Designing a minibinder against HpaR

The target is HpaR, the homoprotocatechuate degradation operon regulator from Alcaligenaceae: MADAFQHTNLPHLLLHARETLMVRFRPVLAEEGLSEQQWRVLRHLYDIDILDAAGLASSCQVLAPSLTRMLRSLEAAGLIERKPDPDDLRRQMISLSVNGRALVQKLSPKIEAIYQVLEQRIGKDRLDHLYKEIHAMLALLERAERD

The starting binder: SSNKEKAEYYLYKYEYYNAKADKAFQEALASDDGEEASALYIKTGFLDDTAERYYWKYEYYYANQ

Structure prediction before any mutation:
């Protein structure tokens, strides 16, 4: 009983850390009418360029019902485009429109200003180390899944 | 167990907000007023975020039951 848990609840700690960070970003996104999930998708498309819906769901950790609504909402706002995969015309590839790319670029300075405040509070070296450790953890856990 | 009861509660909350998101979404699709549709799509997005937070809580307690 006294030794039931030797470890801190890591998934809960990460959830708390994520929420603490998102409190700072959420108002900036809300000024543009963007949800957190919409931002994850738009930012990912900005970085990766093009992906199908299944790839977006897994890469952005978005639940399928939410992604379905979100893609239609983003398309209606003129922020994304769809085109057939040339190797499978039934598969739709998704990318930012010109307006979607412009919106990400418009938000970029505000997003970067938040990161500069985080760097001041946490320390740039500590923050850089945190990125590296999280990436290393993910790489190790995802590699082990193949076994 | 307490974790099982919490998981069932948070799954209910997820389903509730997922349904609200879908309702707002269907209203956006049905609207013939562009400003109204835009506001409903924005509302849908925030409801989807709320649903996601409840889904994460559900997953946590489900995995620990």

All structures and outcomes here are computed predictions, and none has been measured in the lab.

1. Q: Binder Phe25 (helix 1) rests against target Arg69 and Arg72, and binder Tyr55 (helix 2) against target Leu63. Does Phe25Gln/Tyr55Lys strengthen predicted binding? A: No, it weakens sharply. Both new residues keep those neighbours, and Gln25 adds hydrogen bonds to target Ser73 and the Arg69 backbone. These probably cannot replace the broad surfaces of aromatic rings.

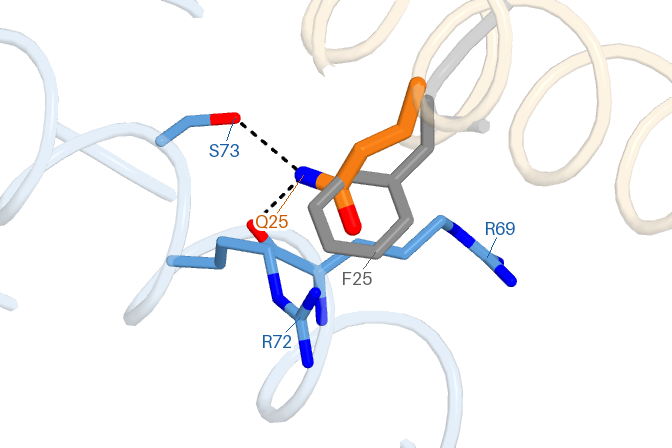
Phe25Gln beside target Arg69, Arg72 and Ser73, with the old side chain gray, the new one orange and target residues blue. Only one of the repeated predictions is pictured each time, with dashes for its possible hydrogen bonds; the text counts only contacts that most of the models share.

2. Q: On helix 2, binder Tyr55 meets target Leu63, Trp56 meets target Leu15 and Arg18, and Tyr60 hydrogen-bonds to target Asn9. Is this binder improved by Tyr55Trp/Trp56Leu/Tyr60Met? A: It appears so in the model, and this mutant becomes the working design. Trp55 and Leu56 keep target Leu63 and Leu15 respectively, while Met60 settles against target His12 and Leu15. Binder Glu52 gains a salt bridge to target Arg18, perhaps because the smaller Leu56 leaves room.

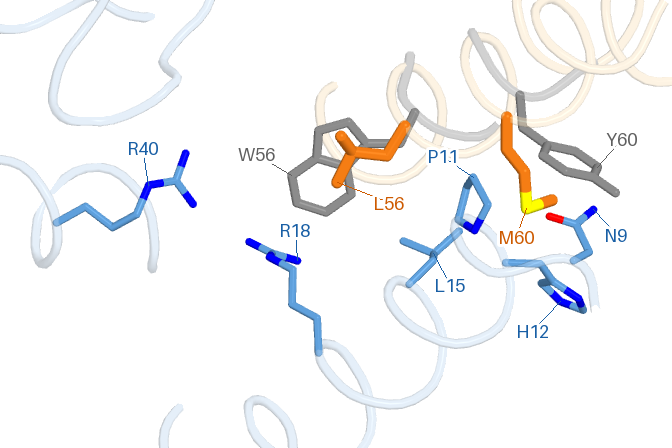
Tyr60Met and Trp56Leu near target Asn9, His12, Leu15 and Arg18.

3. Q: Binder Phe46 (helix 2) covers target Ala30, Leu34 and Ser35, while Trp55 covers target Leu63. Say whether Phe46Asn/Trp55Glu raises predicted binding. A: It doesn't; it lowers it. Asn46 only grazes target Ser35, and Glu55 puts a charge against the leucine. Both swaps plausibly give up hydrophobic burial.

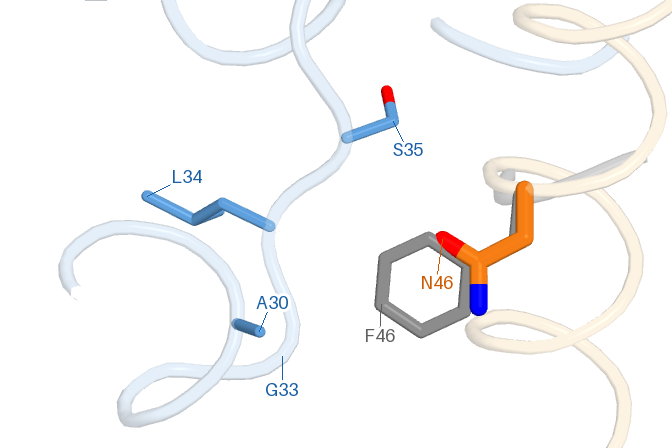
Phe46Asn with target Ala30, Gly33, Leu34 and Ser35.

4. Q: On helix 2, binder Tyr41 touches target Ser73 and Ala76, and Asp49 hydrogen-bonds to target Gln37 and the Glu36–Gln37 backbone. Up, down or flat: predicted binding after Tyr41Asn/Asp49Thr? A: Far down. Asn41 hydrogen-bonds to target Ser73 but leaves Ala76, and Thr49 keeps only a backbone hydrogen bond with Gln37. Binder Leu29, Ile42 and Phe46 also lose contacts, suggesting a wider loosening.

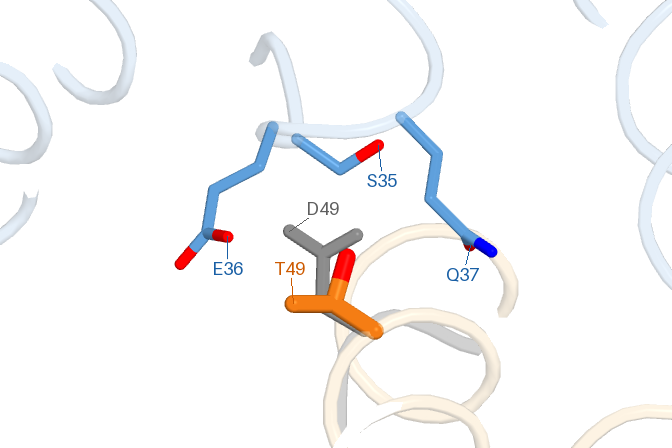
Asp49Thr beside target Ser35, Glu36 and Gln37.

5. Q: Binder Asp49 hydrogen-bonds around target Glu36 and Gln37, while Lys57, further along helix 2, just brushes target Leu15. What's the verdict on Asp49Pro/Lys57Leu? A: Unfavourable, with much weaker predicted binding. Leu57 meets the target leucine, but Pro49 makes none of the aspartate's hydrogen bonds. Proline may also distort the helix, and binder Asp48 next door loses its backbone hydrogen bond with target Gln37.

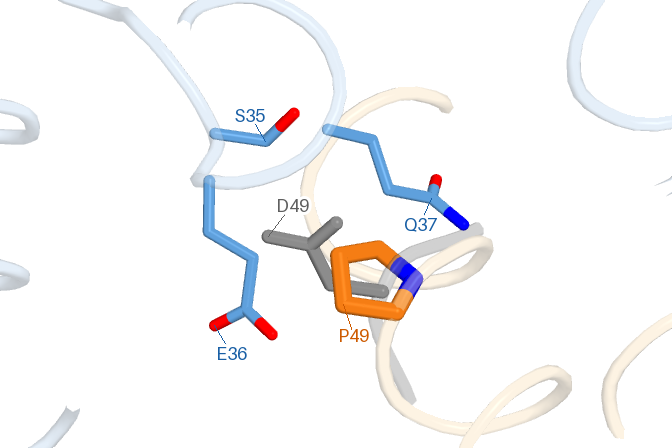
Asp49Pro with target Ser35, Glu36 and Gln37.

6. Q: Binder Leu29 (helix 1) leans on target Arg72, and Arg53 (helix 2) sits near target Arg26. Categorise Leu29Glu/Arg53Glu: affinity-enhancing, affinity-reducing or affinity-neutral in the model. A: Predicted to be affinity-enhancing, so both swaps join the working design. Glu29 forms a salt bridge with target Arg72, and Glu53 with target Arg26. Matching these positive charges seems to outweigh placing Glu53 near target Glu19.

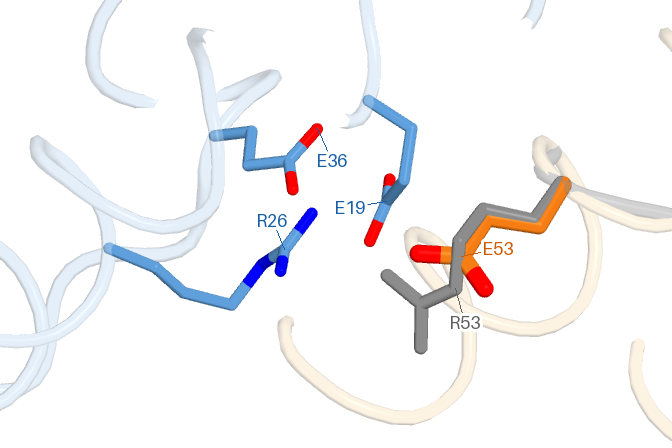
Arg53Glu among target Glu19, Arg26 and Glu36.

7. Q: Binder Ala21 (helix 1) touches target Arg69, and Glu53 pairs with target Arg26. Does Ala21Met/Glu53Arg bring stronger predicted binding? A: No, it weakens greatly. Arg53 restores the likely repulsion. Met21 still touches target Arg69, but binder Asn18 and Asp22 lose their bonds to it and Tyr14 leaves target Leu63, so the extra bulk may displace helix 1.

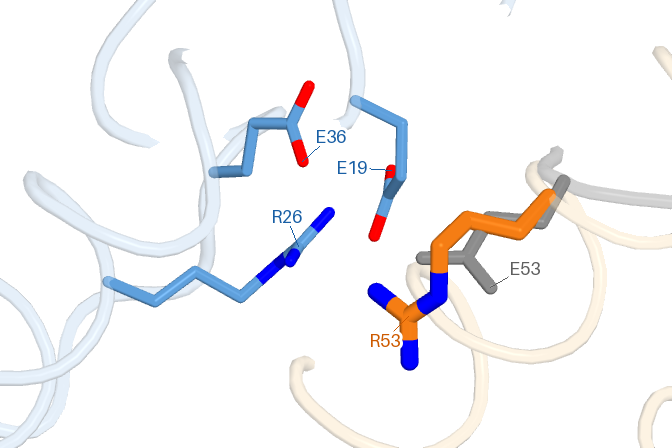
Glu53Arg with target Glu19, Arg26 and Glu36.

8. Q: Binder Glu29 pairs with target Arg72, while Asp48 (helix 2) forms a salt bridge with target Arg69 and hydrogen-bonds to Ser66. Is the binder improved by Glu29Asp/Asp48Asn? A: It appears not; predicted binding worsens considerably. The shorter Asp29 keeps its salt bridge but loses the snug contact. Neutral Asn48 only hydrogen-bonds to target Arg69 and drops the bond to Ser66, so charge and reach may both matter.

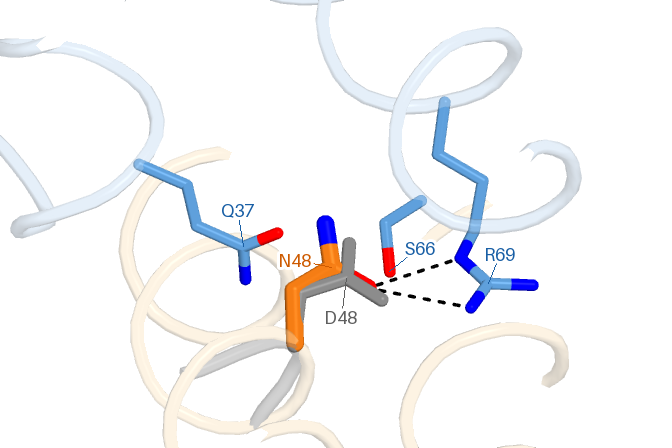
Asp48Asn beside target Gln37, Ser66 and Arg69.

9. Q: Binder Asp48 and Asp49 together hydrogen-bond with target Ser66, Glu36 and Gln37. Say whether Asp48Asn/Asp49Val raises predicted binding. A: It doesn't; it lowers it drastically. The model cannot place this mutant reliably, so its contacts are unknown. Removing both carboxylates presumably dismantles a polar anchor.

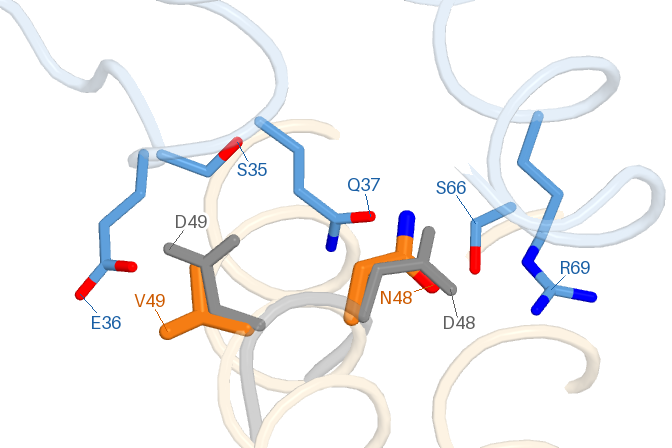
Asp49Val and Asp48Asn, overlaid on the earlier design's pose, with target Ser35, Glu36, Gln37, Ser66 and Arg69.

10. Q: Binder Glu29 pairs with target Arg72, Trp55 covers target Leu63, and Met60 nestles against target Pro11, His12 and Leu15. Up, down or flat: predicted binding after Glu29Leu/Trp55Tyr/Met60Tyr? A: Down. These reversions keep target Leu63 in contact but remove the Arg72 salt bridge, and Tyr60 trades Pro11 and Leu15 for a hydrogen bond to Asn9. Either loss could contribute.

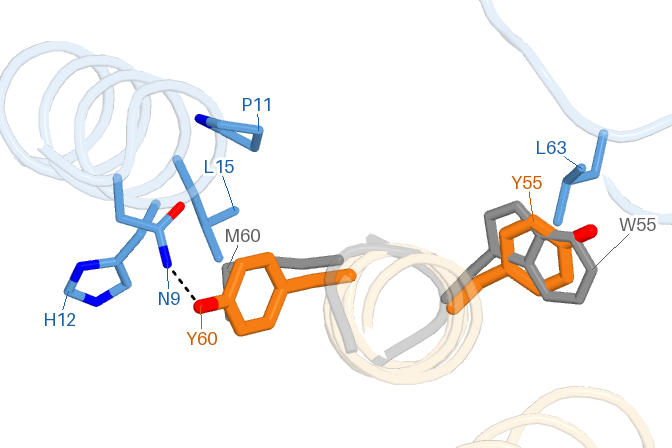
Met60Tyr and Trp55Tyr near target Asn9, Pro11, His12, Leu15 and Leu63.

11. Q: Binder Ala21 touches target Arg69, and Glu52 (helix 2) bridges target Arg18 and Arg40. What's the verdict on Ala21Tyr/Glu52Leu? A: Unfavourable, with far weaker predicted binding and no trustworthy arrangement of the complex. Leucine cannot balance the arginines' charge, and tyrosine may not fit where alanine did.

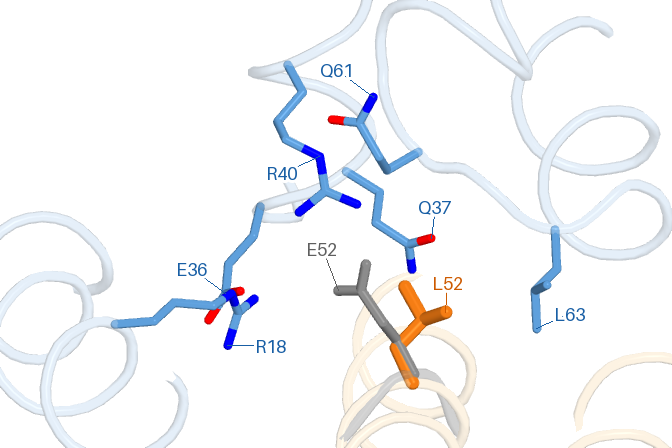
Glu52Leu, overlaid on the earlier design's pose, with target Arg18, Glu36, Gln37 and Arg40.

12. Q: Binder Ile42 (helix 2) touches target Gly33, Asp48 bonds to target Ser66 and Arg69, and Met60 meets target Pro11, His12 and Leu15. Categorise the predicted effect of Ile42Thr/Asp48Glu/Met60Tyr: affinity-enhancing, affinity-reducing or affinity-neutral. A: Strongly affinity-reducing in the model. Thr42 stays against target Gly33, and Tyr60 again shifts toward Asn9. Glu48 keeps the salt bridge but loses the Ser66 hydrogen bond, while binder Ala21 leaves target Arg69. The right charge alone may not suffice at 48.

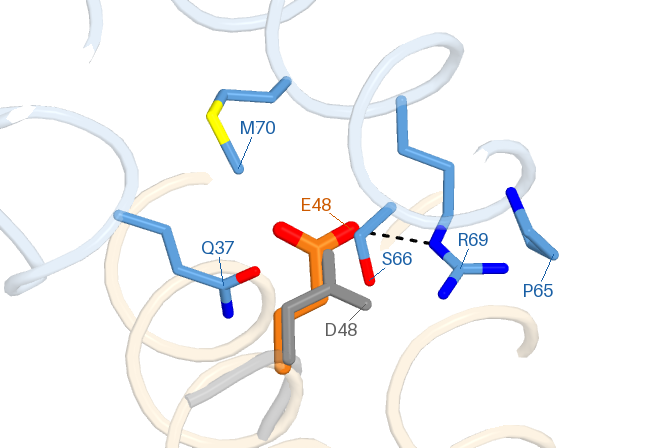
Asp48Glu with target Gln37, Pro65, Ser66 and Arg69.

13. Q: Binder Phe46 covers target Ala30, Leu34 and Ser35, Asp48 pairs with target Arg69, and Trp55 covers target Leu63. Does Phe46Val/Asp48Tyr/Trp55Asp strengthen predicted binding? A: No, it falls steeply, and the binder's placement becomes uncertain. No contacts can be read, but shrinking the aromatic residues and replacing the acid with a ring could each hurt.

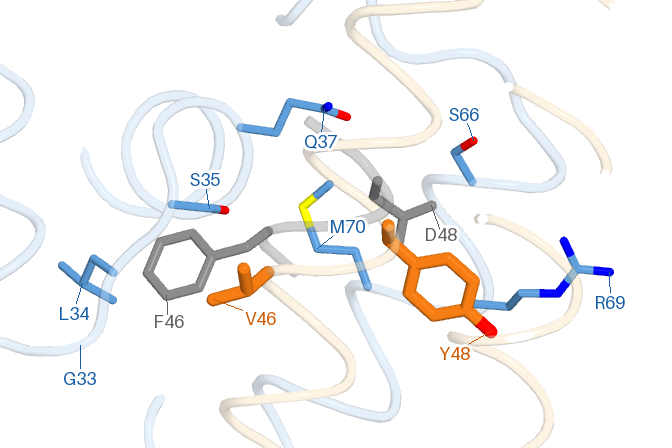
Asp48Tyr and Phe46Val near target Leu34, Ser35, Gln37, Ser66 and Arg69.

14. Q: Binder Tyr41 now hydrogen-bonds to target Arg72 besides touching Ser73 and Ala76, Asp49 bonds to target Glu36 and Gln37, and Glu53 pairs with target Arg26. Is the binder improved by Tyr41Leu/Asp49Ala/Glu53Met? A: It appears not; predicted binding is much worse. Leu41 reaches only target Ser73, Ala49 retains just a backbone hydrogen bond with Gln37, and Met53 finds no lasting partner. These sites seem to want polar groups.

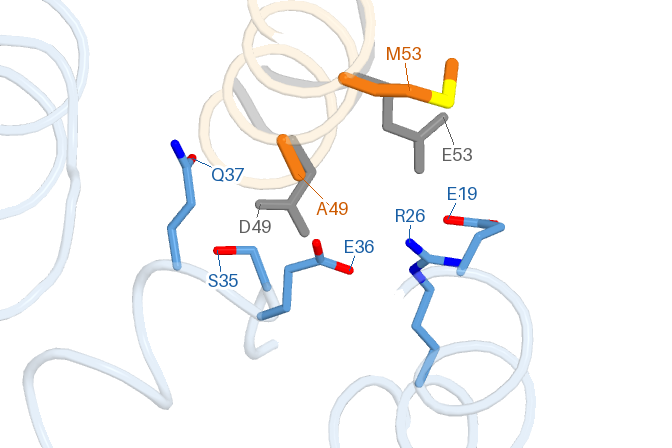
Asp49Ala and Glu53Met with target Glu19, Arg26, Ser35, Glu36 and Gln37.

15. Q: Binder Ile42 touches target Gly33, Asp48 bonds to target Ser66 and Arg69, and Leu56 lies against target Leu15 and Arg18. Say whether Ile42Tyr/Asp48Tyr/Leu56Trp raises predicted binding. A: It doesn't; it lowers it severely, leaving no dependable model of the complex. The starting binder accommodated Trp56, so crowding by the tyrosines or loss of the acid seems likelier.

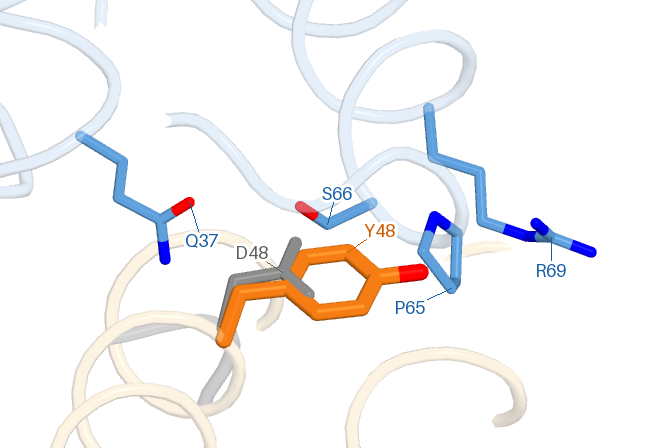
Asp48Tyr beside target Gln37, Pro65, Ser66 and Arg69.

16. Q: Binder Ala21 and Thr44 (helix 2) both touch target Arg69, while Phe46 covers target Ala30, Leu34 and Ser35. Up, down or flat: predicted binding after Ala21Phe/Thr44Val/Phe46Tyr? A: Far down, with no convincing docked position to explain why. Crowding at 21 would fit the methionine and tyrosine results, though none of those swaps was tried alone.

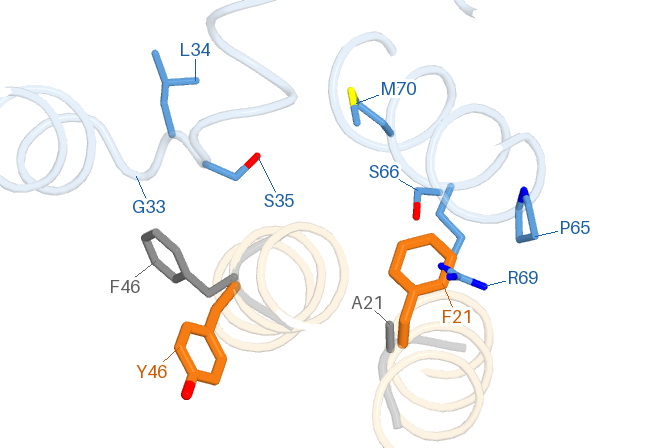
Phe46Tyr and Ala21Phe, overlaid on the earlier design's pose, near target Leu34, Ser35, Ser66 and Arg69.

The best design overall is mutant 6, which carries Leu29Glu/Arg53Glu/Tyr55Trp/Trp56Leu/Tyr60Met. It is predicted to bind better than the start, with a confidently modelled interface.

Its sequence: SSNKEKAEYYLYKYEYYNAKADKAFQEAEASDDGEEASALYIKTGFLDDTAEEYWLKYEMYYANQ

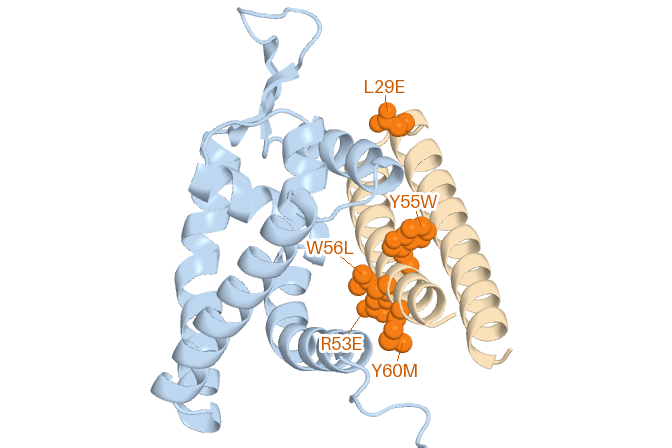
The whole final complex, with the target pale blue, the binder pale orange and side chains that differ from the start as orange spheres.

So what does HpaR want? Every mutant combined swaps, so individual preferences are inferences. The predictions favour acids facing the target's arginines: binder Asp22 and Asp48 at Arg69, Glu29 at Arg72, Glu52 at Arg18 and Arg40, and Glu53 at Arg26. They favour aspartate specifically at 48 and 49, where it hydrogen-bonds with target Ser66 and the Glu36–Gln37 stretch.

Around that polar network, they favour aromatic rings at binder positions 25, 41, 46 and 55, with Leu56 and Met60 against the patch around target Leu15. The things to avoid are bulk at 21, a positive charge at 53, replacing either central aspartate, and trading the interface rings for small or charged side chains.